The target is a protein from Bacillota that contains a chemotaxis phosphatase CheX-like domain, and the sequence used here may cover only that domain.

Target sequence: MRAETVSPFIDEMVKVFQEELAITCQKKSVSLQNVPVTWHEVNVLIDIRGAAEAAVIYSMEEDTACALAGAFHKDKSFQGYCYEVEDSVKELFNIVSGQALKILENKGLACTLPGPPSVIMGRLHAVPVVSRPLLAVILDTTVGLVRVSVSMVDKAG

The starting binder is a minibinder of 66 residues: SEETEEILKILEEAADEMKELLKEQFGASDEQAQIFVDRAKKFIRKNATPNFEFTITAEAIEEVVN

Backbone model:
């Protein structure tokens, strides 16, 4: 059941990265994570409500975020993390998550994104609004590691 | 302790969910995935802490022979 919820986010991220950004992803590892903390410097948090309820955290280093933002803007070069990079990764992962929700809906799990993504900066910060445990998939992309963590809470309502 | 046992049960249930993720995302066979779920449950029972993390790499999955 929870794996059903996690896989669409992985599959759609890989698809968007390849098709829209020309960034290749390989699945490096899977982790069972007991504490909801930020794993890298840049963390995009997306809340999901409806038939399946979850939180999704996309974690990456600043250099990876800059490269993703650059690819998102057709190979723009960013010299460091800034507002434009932050806005770009928020938009990118909002697109990924929206596509994942369409897959969930086709499987009979109608869900929504109740608000815009949040960005949390800094490693190992507690994210108390996210229920534990999480399943995480670590992807080795051509621009760096991206960790996708999904809460294991399986409650509607 | 009772708190520790409750945490172990929650984590063991999540390890069962990890089985399907190993099959869907890493192409593990049912037998391969079960080996890692069993390892995770054993590790959880010996090492569960508030900061617990258990990781299975793609390399480890490829090395398991049915």
């Amino acid at each position: 059941m929870r794996a059903e919820t996690v896989s669409p986010f992985i599959d759609e991220m890989v698809k968007v990265f390849q098709e829209e950004l020309a960034i290749t992803c390989q699945k490096k590892s899977v982790s069972l994570q007991n504490v909801p903390v930020t794993w890298h410097e840049v963390n995009v948090l997306i809340d999901i409500r409806g038939a399946a309820e979850a939180a999704v955290i996309y974690s990456m280093e600043e250099d990876t975020a800059c490269a993703l933002a650059g690819a998102f803007h057709k190979d723009k070069s960013f010299q460091g993390y800034c507002y434009e990079v932050e806005d770009s990764v928020k938009e990118l992962f909002n697109i990924v998550s929206g596509q994942a929700l369409k897959i969930l809906e086709n499987k009979g799990l109608a869900c929504t994104l109740p608000g815009p993504p949040s960005v949390i900066m800094g490693r190992l910060h507690a994210v108390p609004v996210v229920s534990r445990p999480l399943l995480a998939v670590i992807l080795d992309t051509t621009v760096g590691l991206v960790r996708v963590s999904v809460s294991m809470v399986d409650k509607a309502g | 302790s009772e708190e520790t046992e409750e945490i172990l049960k929650i984590l063991e249930e999540a390890a069962d969910e990890m089985k399907e993720l190993l099959k869907e995302q890493f192409g593990a066979s049912d037998e391969q995935a079960q080996i890692f779920v069993d390892r995770a449950k054993k590790f959880i029972r010996k090492n569960a802490t508030p900061n617990f993390e258990f990781t299975i790499t793609a390399e480890a999955i490829e090395e398991v022979v049915n």

The site on the target combines a strand running from Lys27 to Asn34, the neighboring N-terminal helix, and a hydrophobic patch that includes Val6, Val30, Leu135 and Val137. The binder lays its first helix across this patch and pairs its own strand with the target's through backbone hydrogen bonds. None of these binders has been made or tested, so every structure and every effect on binding is a prediction.

Each candidate adds one mutation to the current lead, which at first is the starting design. Mutations always refer to the binder.

## Ile56 to valine

What happens when I56V trims a side chain on the binder's strand? Predicted affinity increases. Both isoleucine and valine form backbone hydrogen bonds with the target's Val30, so the contacts do not explain the gain. Valine keeps the branched shape that suits strands and may simply fit the binder's fold better. This candidate becomes the current lead.

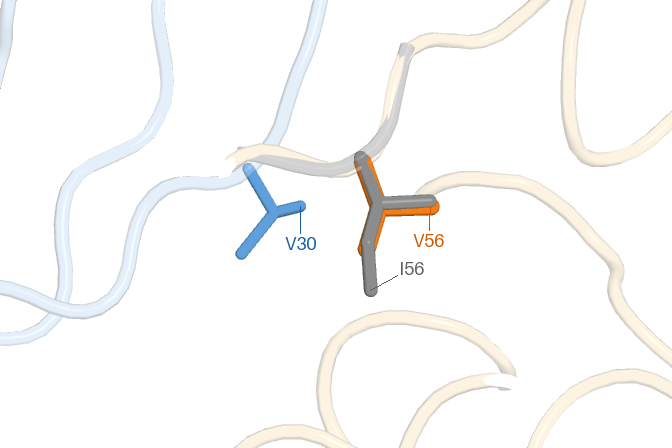
I56V beside the target's Val30, with the old side chain in gray, the new one in orange and target residues in blue. Here and below, any dashes link polar atoms that lie close in one sampled model; the text goes by what most predictions agree on, which may be fewer bonds.

## Glu17 to aspartate

How does E17D, a shorter acid in the binder's first helix, compare? Predicted affinity stays about the same. Glutamate hydrogen-bonds to the backbone of the target's Arg2 and Ala3, whereas aspartate bonds to the backbone of Met1 and lies against Met1 and Arg2. One polar attachment seems to substitute for another. The lead keeps glutamate.

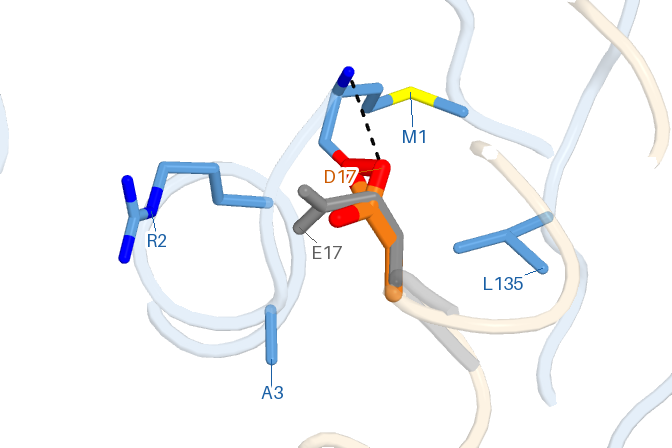
E17D with the target's Met1, Arg2, Ala3 and Leu135.

## Glu53 to leucine

What does E53L do on the binder's strand? It leaves predicted affinity essentially unchanged. Glutamate forms a hydrogen bond with the target's Ser31 and a salt bridge with Arg147, and rests against Trp39. Leucine gives up the polar bonds, keeps Trp39 and adds Gln33. Either those bonds contribute little or the new packing offsets them. The mutation is not kept.

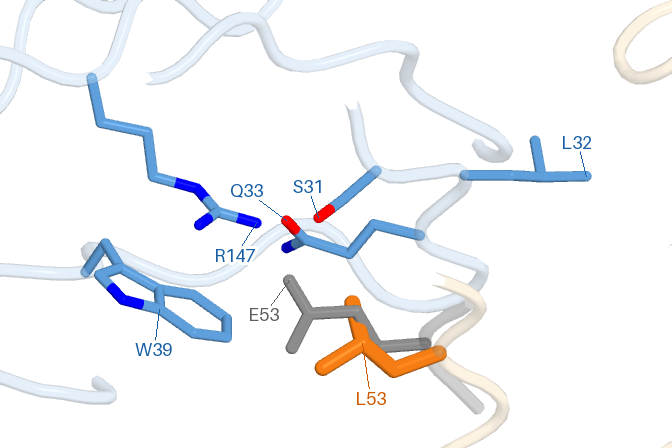
E53L with the target's Ser31, Gln33, Trp39 and Arg147.

## Phe26 to glycine

What follows when F26G removes a ring from the end of the binder's first helix? Predicted affinity decreases sharply. Phenylalanine lies along the target's strand from Lys27 to Val30, and with glycine the binder can no longer be placed reliably. The ring probably serves as an anchor, though glycine may also loosen the helix. Phenylalanine stays.

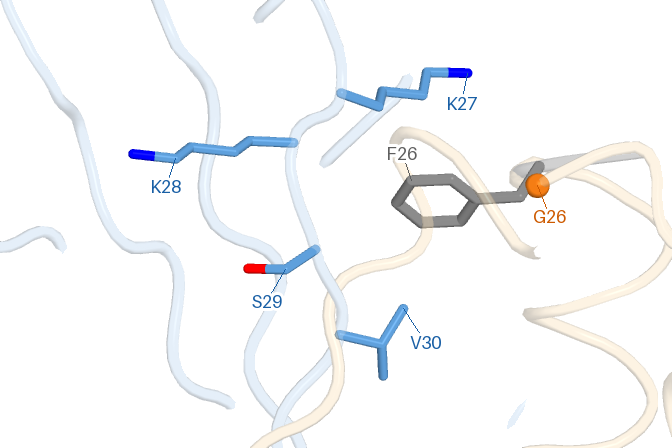
F26G laid onto the earlier design's pose, with the target's Lys27, Lys28, Ser29 and Val30.

## Glu17 to methionine

How does the binder fare with the flexible, nonpolar side chain of E17M? Its predicted affinity decreases. Methionine touches the target's Met1, Arg2 and Leu135 but cannot replace glutamate's hydrogen bonds to the backbone. The binder's Leu21 also loses the target's Val137, and its Thr49 loses a backbone bond to Asn34. The added nonpolar contact apparently fails to cover these losses, and the lead stands.

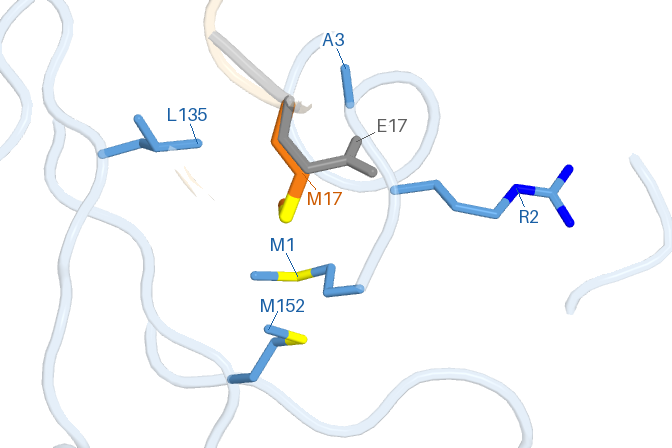
E17M with the target's Met1, Arg2, Ala3 and Leu135.

## Leu21 to lysine

What is the effect of L21K, which adds a charge to the binder's first helix? There is a large decrease in predicted affinity. Leucine sits among the target's Val6, Val30, Leu135 and Val137, while the lysine candidate finds no dependable binding position. Burying a charge among these nonpolar residues is likely to be costly, since it must shed water without gaining a partner. Leucine remains.

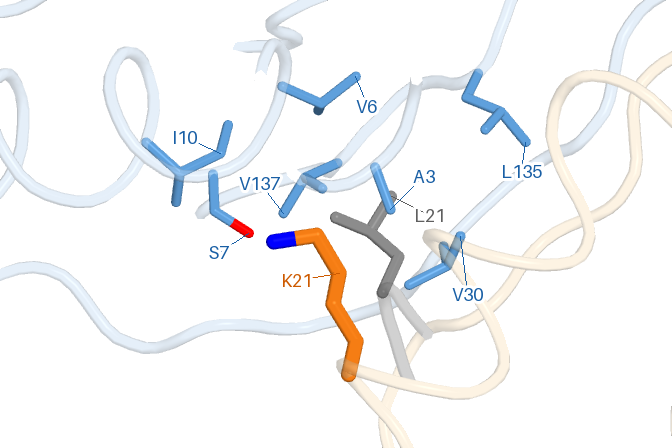
L21K laid onto the earlier design's pose, with the target's Val6, Val30, Leu135 and Val137.

## Ile44 to alanine

What comes of I44A, in the binder's second helix? Predicted affinity hardly moves. Isoleucine only grazes the target's Leu32, and alanine makes no lasting contact. Other contacts rearrange: the binder's Ala14 reaches the target's Leu32, for example, while its Leu11 leaves Pro133. The larger side chain seems dispensable in this lead, but removing it offers no advantage, so it stays.

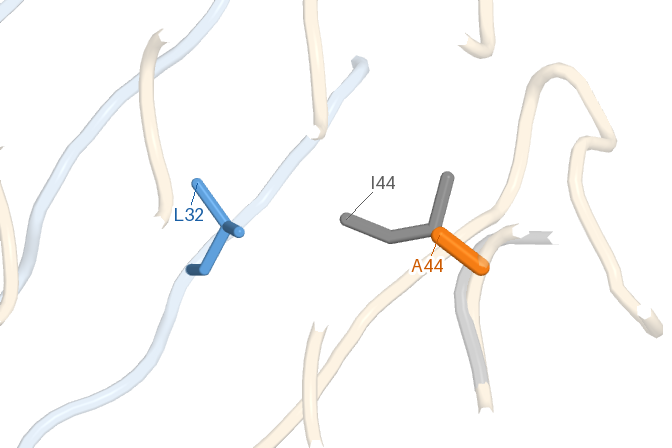
I44A with the target's Leu32.

## Leu21 to isoleucine

How does L21I, which moves the side chain's branch closer to the backbone, turn out? The candidate roughly matches the lead in predicted affinity. Isoleucine keeps the target's Val6 and Val30 and trades Leu135 and Val137 for Ala3, while the binder's Glu17 picks up Met152. The patch appears to accept either branched hydrophobic residue. The lead is unchanged.

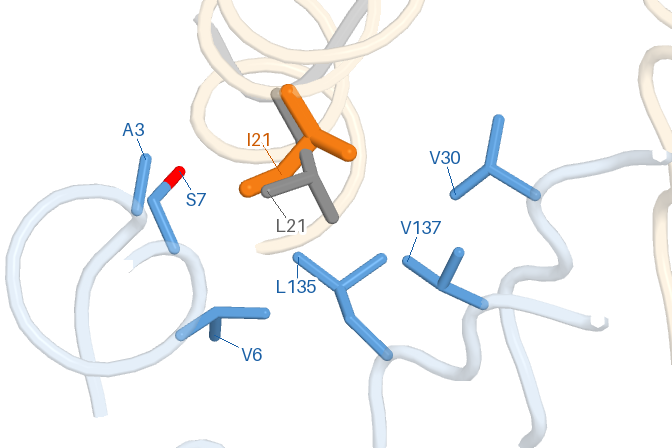
L21I with the target's Ala3, Val6, Val30, Leu135 and Val137.

## Leu21 to methionine

And what about the unbranched chain of L21M? Predicted affinity decreases. Like isoleucine, methionine touches the target's Ala3 and Val6 and misses Leu135 and Val137, but it loses Val30 as well. The backbone bond from the binder's Thr49 to the target's Asn34 also disappears. Shape thus seems to matter along with hydrophobicity, and the mutation is dropped.

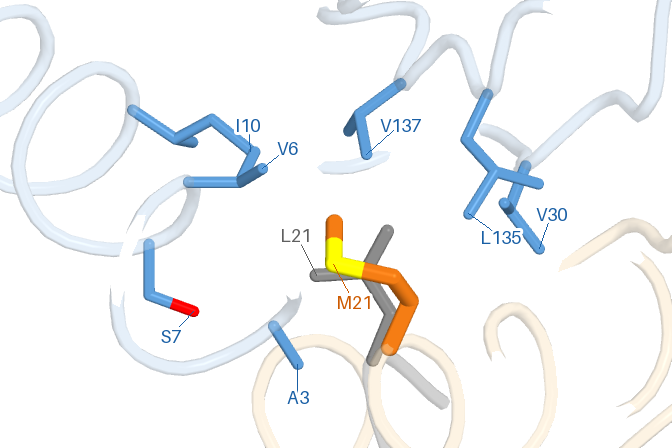
L21M with the target's Ala3, Val6, Val30, Leu135 and Val137.

## Ala15 to glycine

What happens when A15G takes a methyl group from the binder's first helix? The result is a decrease in predicted affinity. Alanine only brushes the target's Leu32, and glycine has no stable contact. Nearby, the binder's Leu11 loses the target's Asn34 and Pro133, and its Met18 shifts from Val30 to Leu32. Glycine favors helices much less than alanine does, so it may unsettle these neighbors. Alanine is retained.

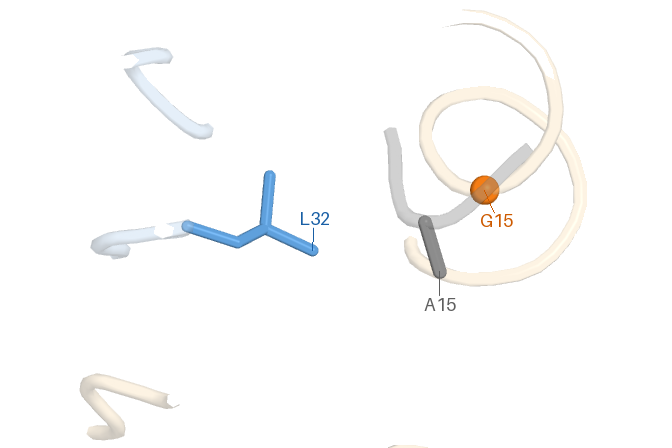
A15G with the target's Leu32.

## Glu17 to glutamine

What does swapping the acid for an amide in E17Q do? Predicted affinity holds about level. Glutamine keeps the hydrogen bond to the backbone of the target's Ala3, loses the one to Arg2, and rests against Met1 and Arg2. Taken with aspartate and methionine, this suggests that hydrogen bonding matters more here than charge. Glutamate stays in the lead.

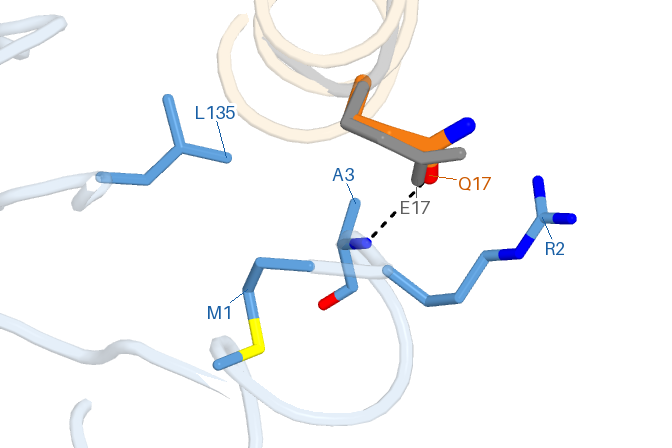
E17Q with the target's Met1, Arg2, Ala3 and Leu135.

## Gln25 to tryptophan

How does Q25W, a large aromatic residue in the binder's first helix, affect binding? It decreases predicted affinity. Glutamine hydrogen-bonds to the target's Ser7, Asp11 and Lys27. Tryptophan keeps only the bond to Asp11, although it spreads onto Val30 and Val137. The binder's Leu21 loses the target's Val6, Leu135 and Val137, and its Glu24 comes close to the like charge of Asp11. The ring probably crowds a well-fitted arrangement, and it is not adopted.

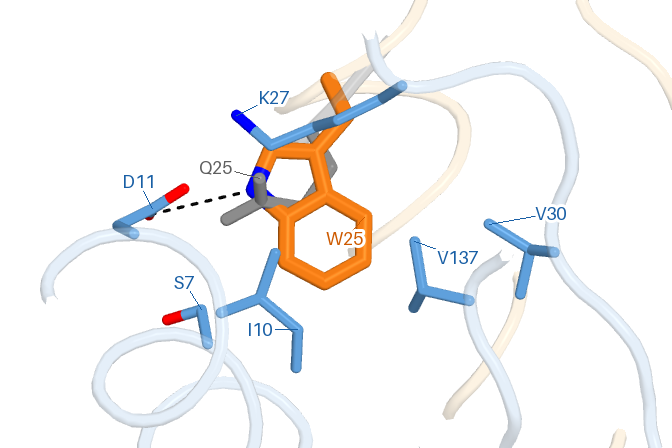
Q25W with the target's Ser7, Ile10, Asp11, Lys27, Val30 and Val137.

## Glu17 to leucine

What results from the branched, nonpolar side chain of E17L? Predicted affinity decreases. Leucine touches the target's Arg2, Ala3, Leu135 and Met152 but makes none of glutamate's hydrogen bonds. As with methionine, the binder's Leu21 loses the target's Val137 and its Thr49 loses the bond to Asn34. The pattern suggests that a polar link to the target's N-terminal backbone helps seat the binder. The lead stands.

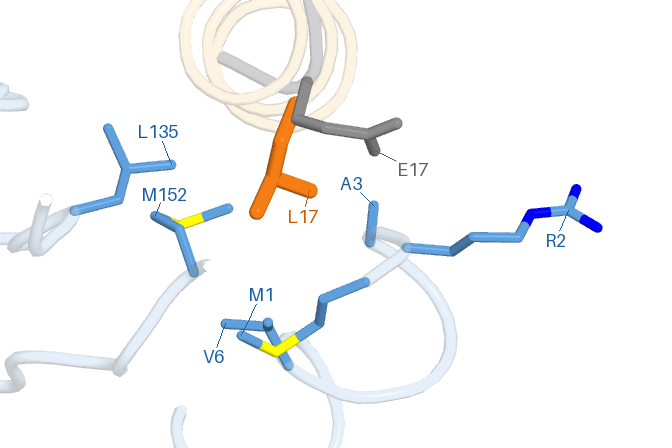
E17L with the target's Arg2, Ala3, Leu135 and Met152.

## Thr57 to leucine

What does T57L do at the end of the binder's strand? Predicted affinity decreases steeply. Threonine sits against the target's Ser29, whereas leucine only skims Lys28 and Ser29. Contacts change far away too, with the binder's Leu11 moving from the target's Asn34 and Pro133 to Leu32, and its Thr49 losing Asn34. Threonine's compact, strand-favoring shape may help align the whole binder, and it is kept.

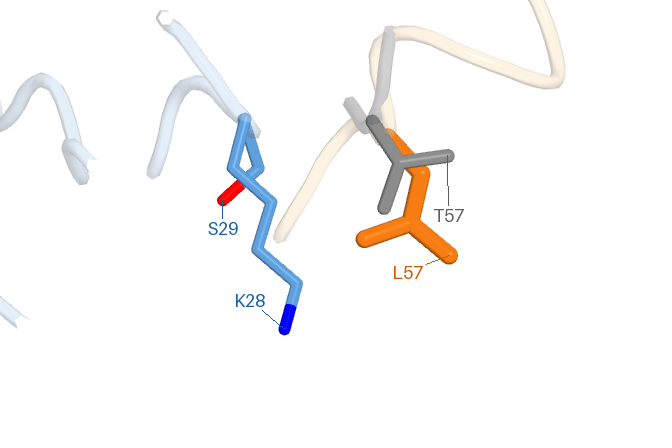
T57L with the target's Lys28 and Ser29.

## Glu53 to glutamine

How does the neutral amide of E53Q compare with glutamate? Predicted affinity is much the same. The salt bridge to the target's Arg147 becomes a hydrogen bond, and glutamine lies against Ser31, Gln33 and Trp39 without bonding to Ser31. As with leucine, the charge appears optional. The lead does not change.

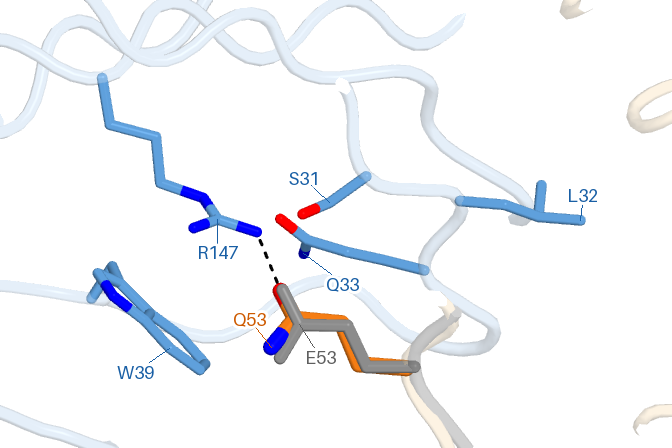
E53Q with the target's Ser31, Gln33, Trp39 and Arg147.

## Ile10 to threonine

What happens when I10T puts a smaller, polar residue early in the binder's first helix? There is no clear change in predicted affinity. Both side chains touch the target's Pro133. Threonine branches at the same atom as isoleucine, which may be enough for this contact at the edge of the site. The mutation is not carried forward.

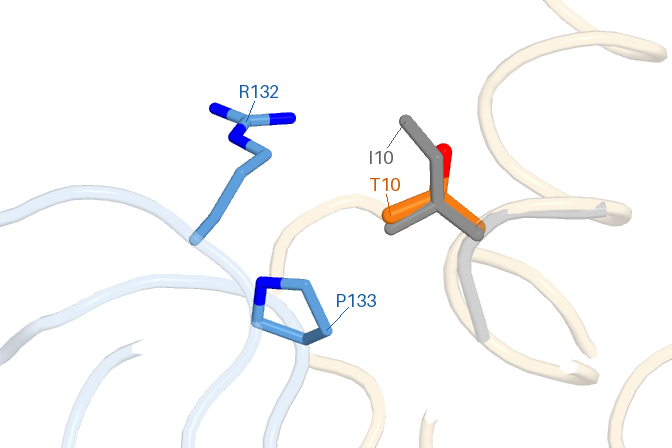
I10T with the target's Arg132 and Pro133.

## Phe26 to tyrosine

What does the extra hydroxyl of F26Y bring? Predicted affinity decreases, though less than with glycine. Tyrosine keeps the target's Lys27, Ser29 and Val30 and gains a hydrogen bond to the backbone of Ser29, but loses Lys28. Accommodating the hydroxyl may cost more in packing and lost water than the bond returns. The lead keeps phenylalanine.

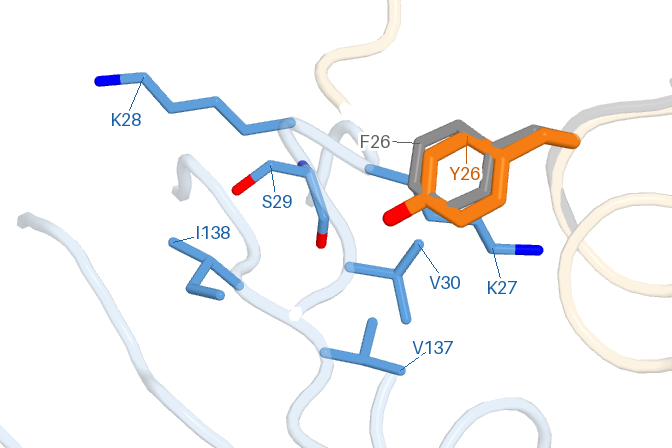
F26Y with the target's Lys27, Lys28, Ser29 and Val30.

## Glu53 to aspartate

How does shortening the acid with E53D play out? Predicted affinity remains about where it was. Aspartate keeps the salt bridge to the target's Arg147 and the contact with Trp39 but lets go of Ser31. This position appears permissive, since leucine, glutamine and aspartate all fare about as well as glutamate, which stays.

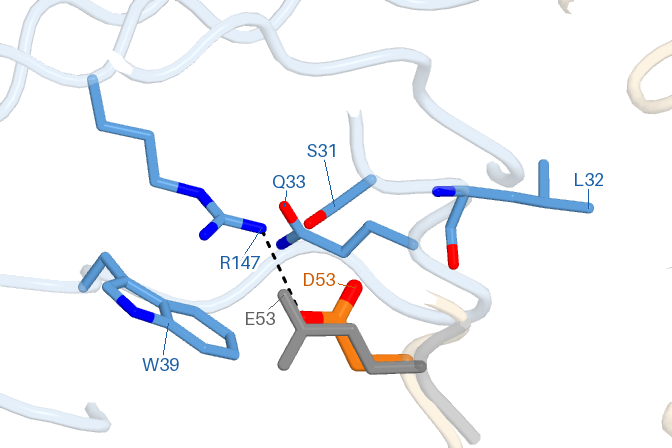
E53D with the target's Ser31, Trp39 and Arg147.

## Pro50 to lysine

What follows from P50K, in the loop before the binder's strand? Predicted affinity increases. In the current lead, proline makes only glancing contact with the target's Asn34 and Val35, whereas lysine forms a backbone hydrogen bond with Asn34. The binder's Ala48 also bonds to Asn34 as Thr49 lets go, and its Ile44 settles against the target's Leu32. Lysine forms no salt bridge with the target, so the gain may come from freeing the loop of proline's rigid ring. This candidate becomes the current lead.

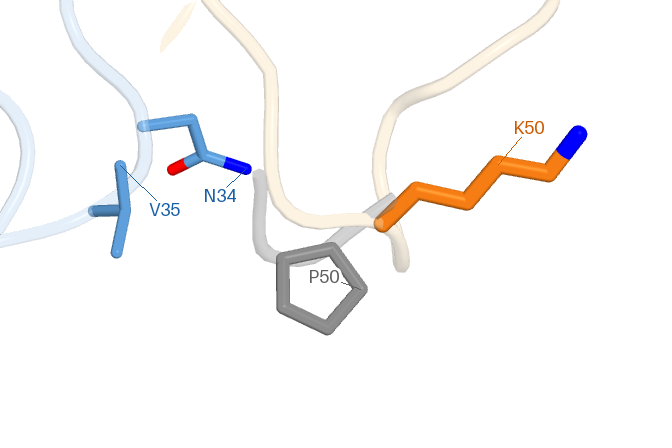
P50K with the target's Asn34 and Val35.

## The resulting design

The best design carries I56V and P50K, and its sequence is: SEETEEILKILEEAADEMKELLKEQFGASDEQAQIFVDRAKKFIRKNATKNFEFTVTAEAIEEVVN

Its predicted affinity shows a large increase over the starting design, and its interface is modelled with confidence.

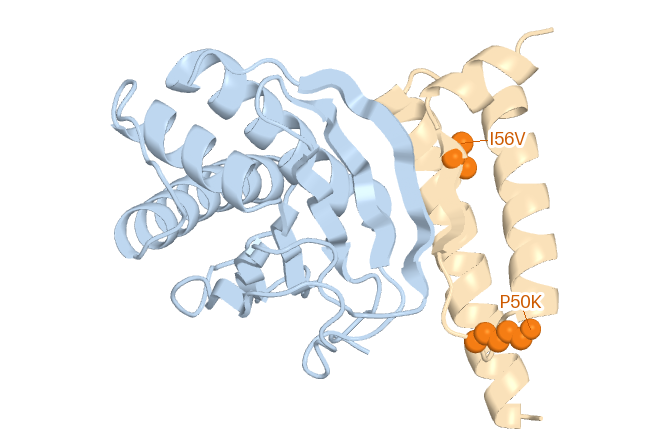
The final complex, with the target in pale blue, the binder in pale orange and the side chains that differ from the start as orange spheres.

## What this target wants

The predictions favor a binder that pairs its backbone with the target's strand from Lys28 to Asn34 while covering the adjacent hydrophobic patch with a helix. On the binder's strand, they prefer valine to isoleucine at position 56 and threonine to leucine at 57. In the preceding loop, which bonds to the target's Asn34, they prefer lysine to proline at 50.

On the binder's helix, the favored anchors are a branched hydrophobic residue, leucine or isoleucine, at 21 and phenylalanine at 26. Beside them, the predictions favor hydrogen-bonding side chains: glutamine at 25 for the target's Ser7, Asp11 and Lys27, and glutamate, aspartate or glutamine at 17 for its N-terminal backbone. Binder positions 10, 44 and 53 tolerate the substitutions tried.

The largest predicted losses come from lysine at binder position 21, glycine at 26 and leucine at 57. The predictions also argue against glycine at 15, nonpolar residues at 17, methionine at 21, tryptophan at 25 and tyrosine at 26. Across these candidates, an added contact is a poor guide by itself, and what the new side chain displaces deserves as much attention as what it touches.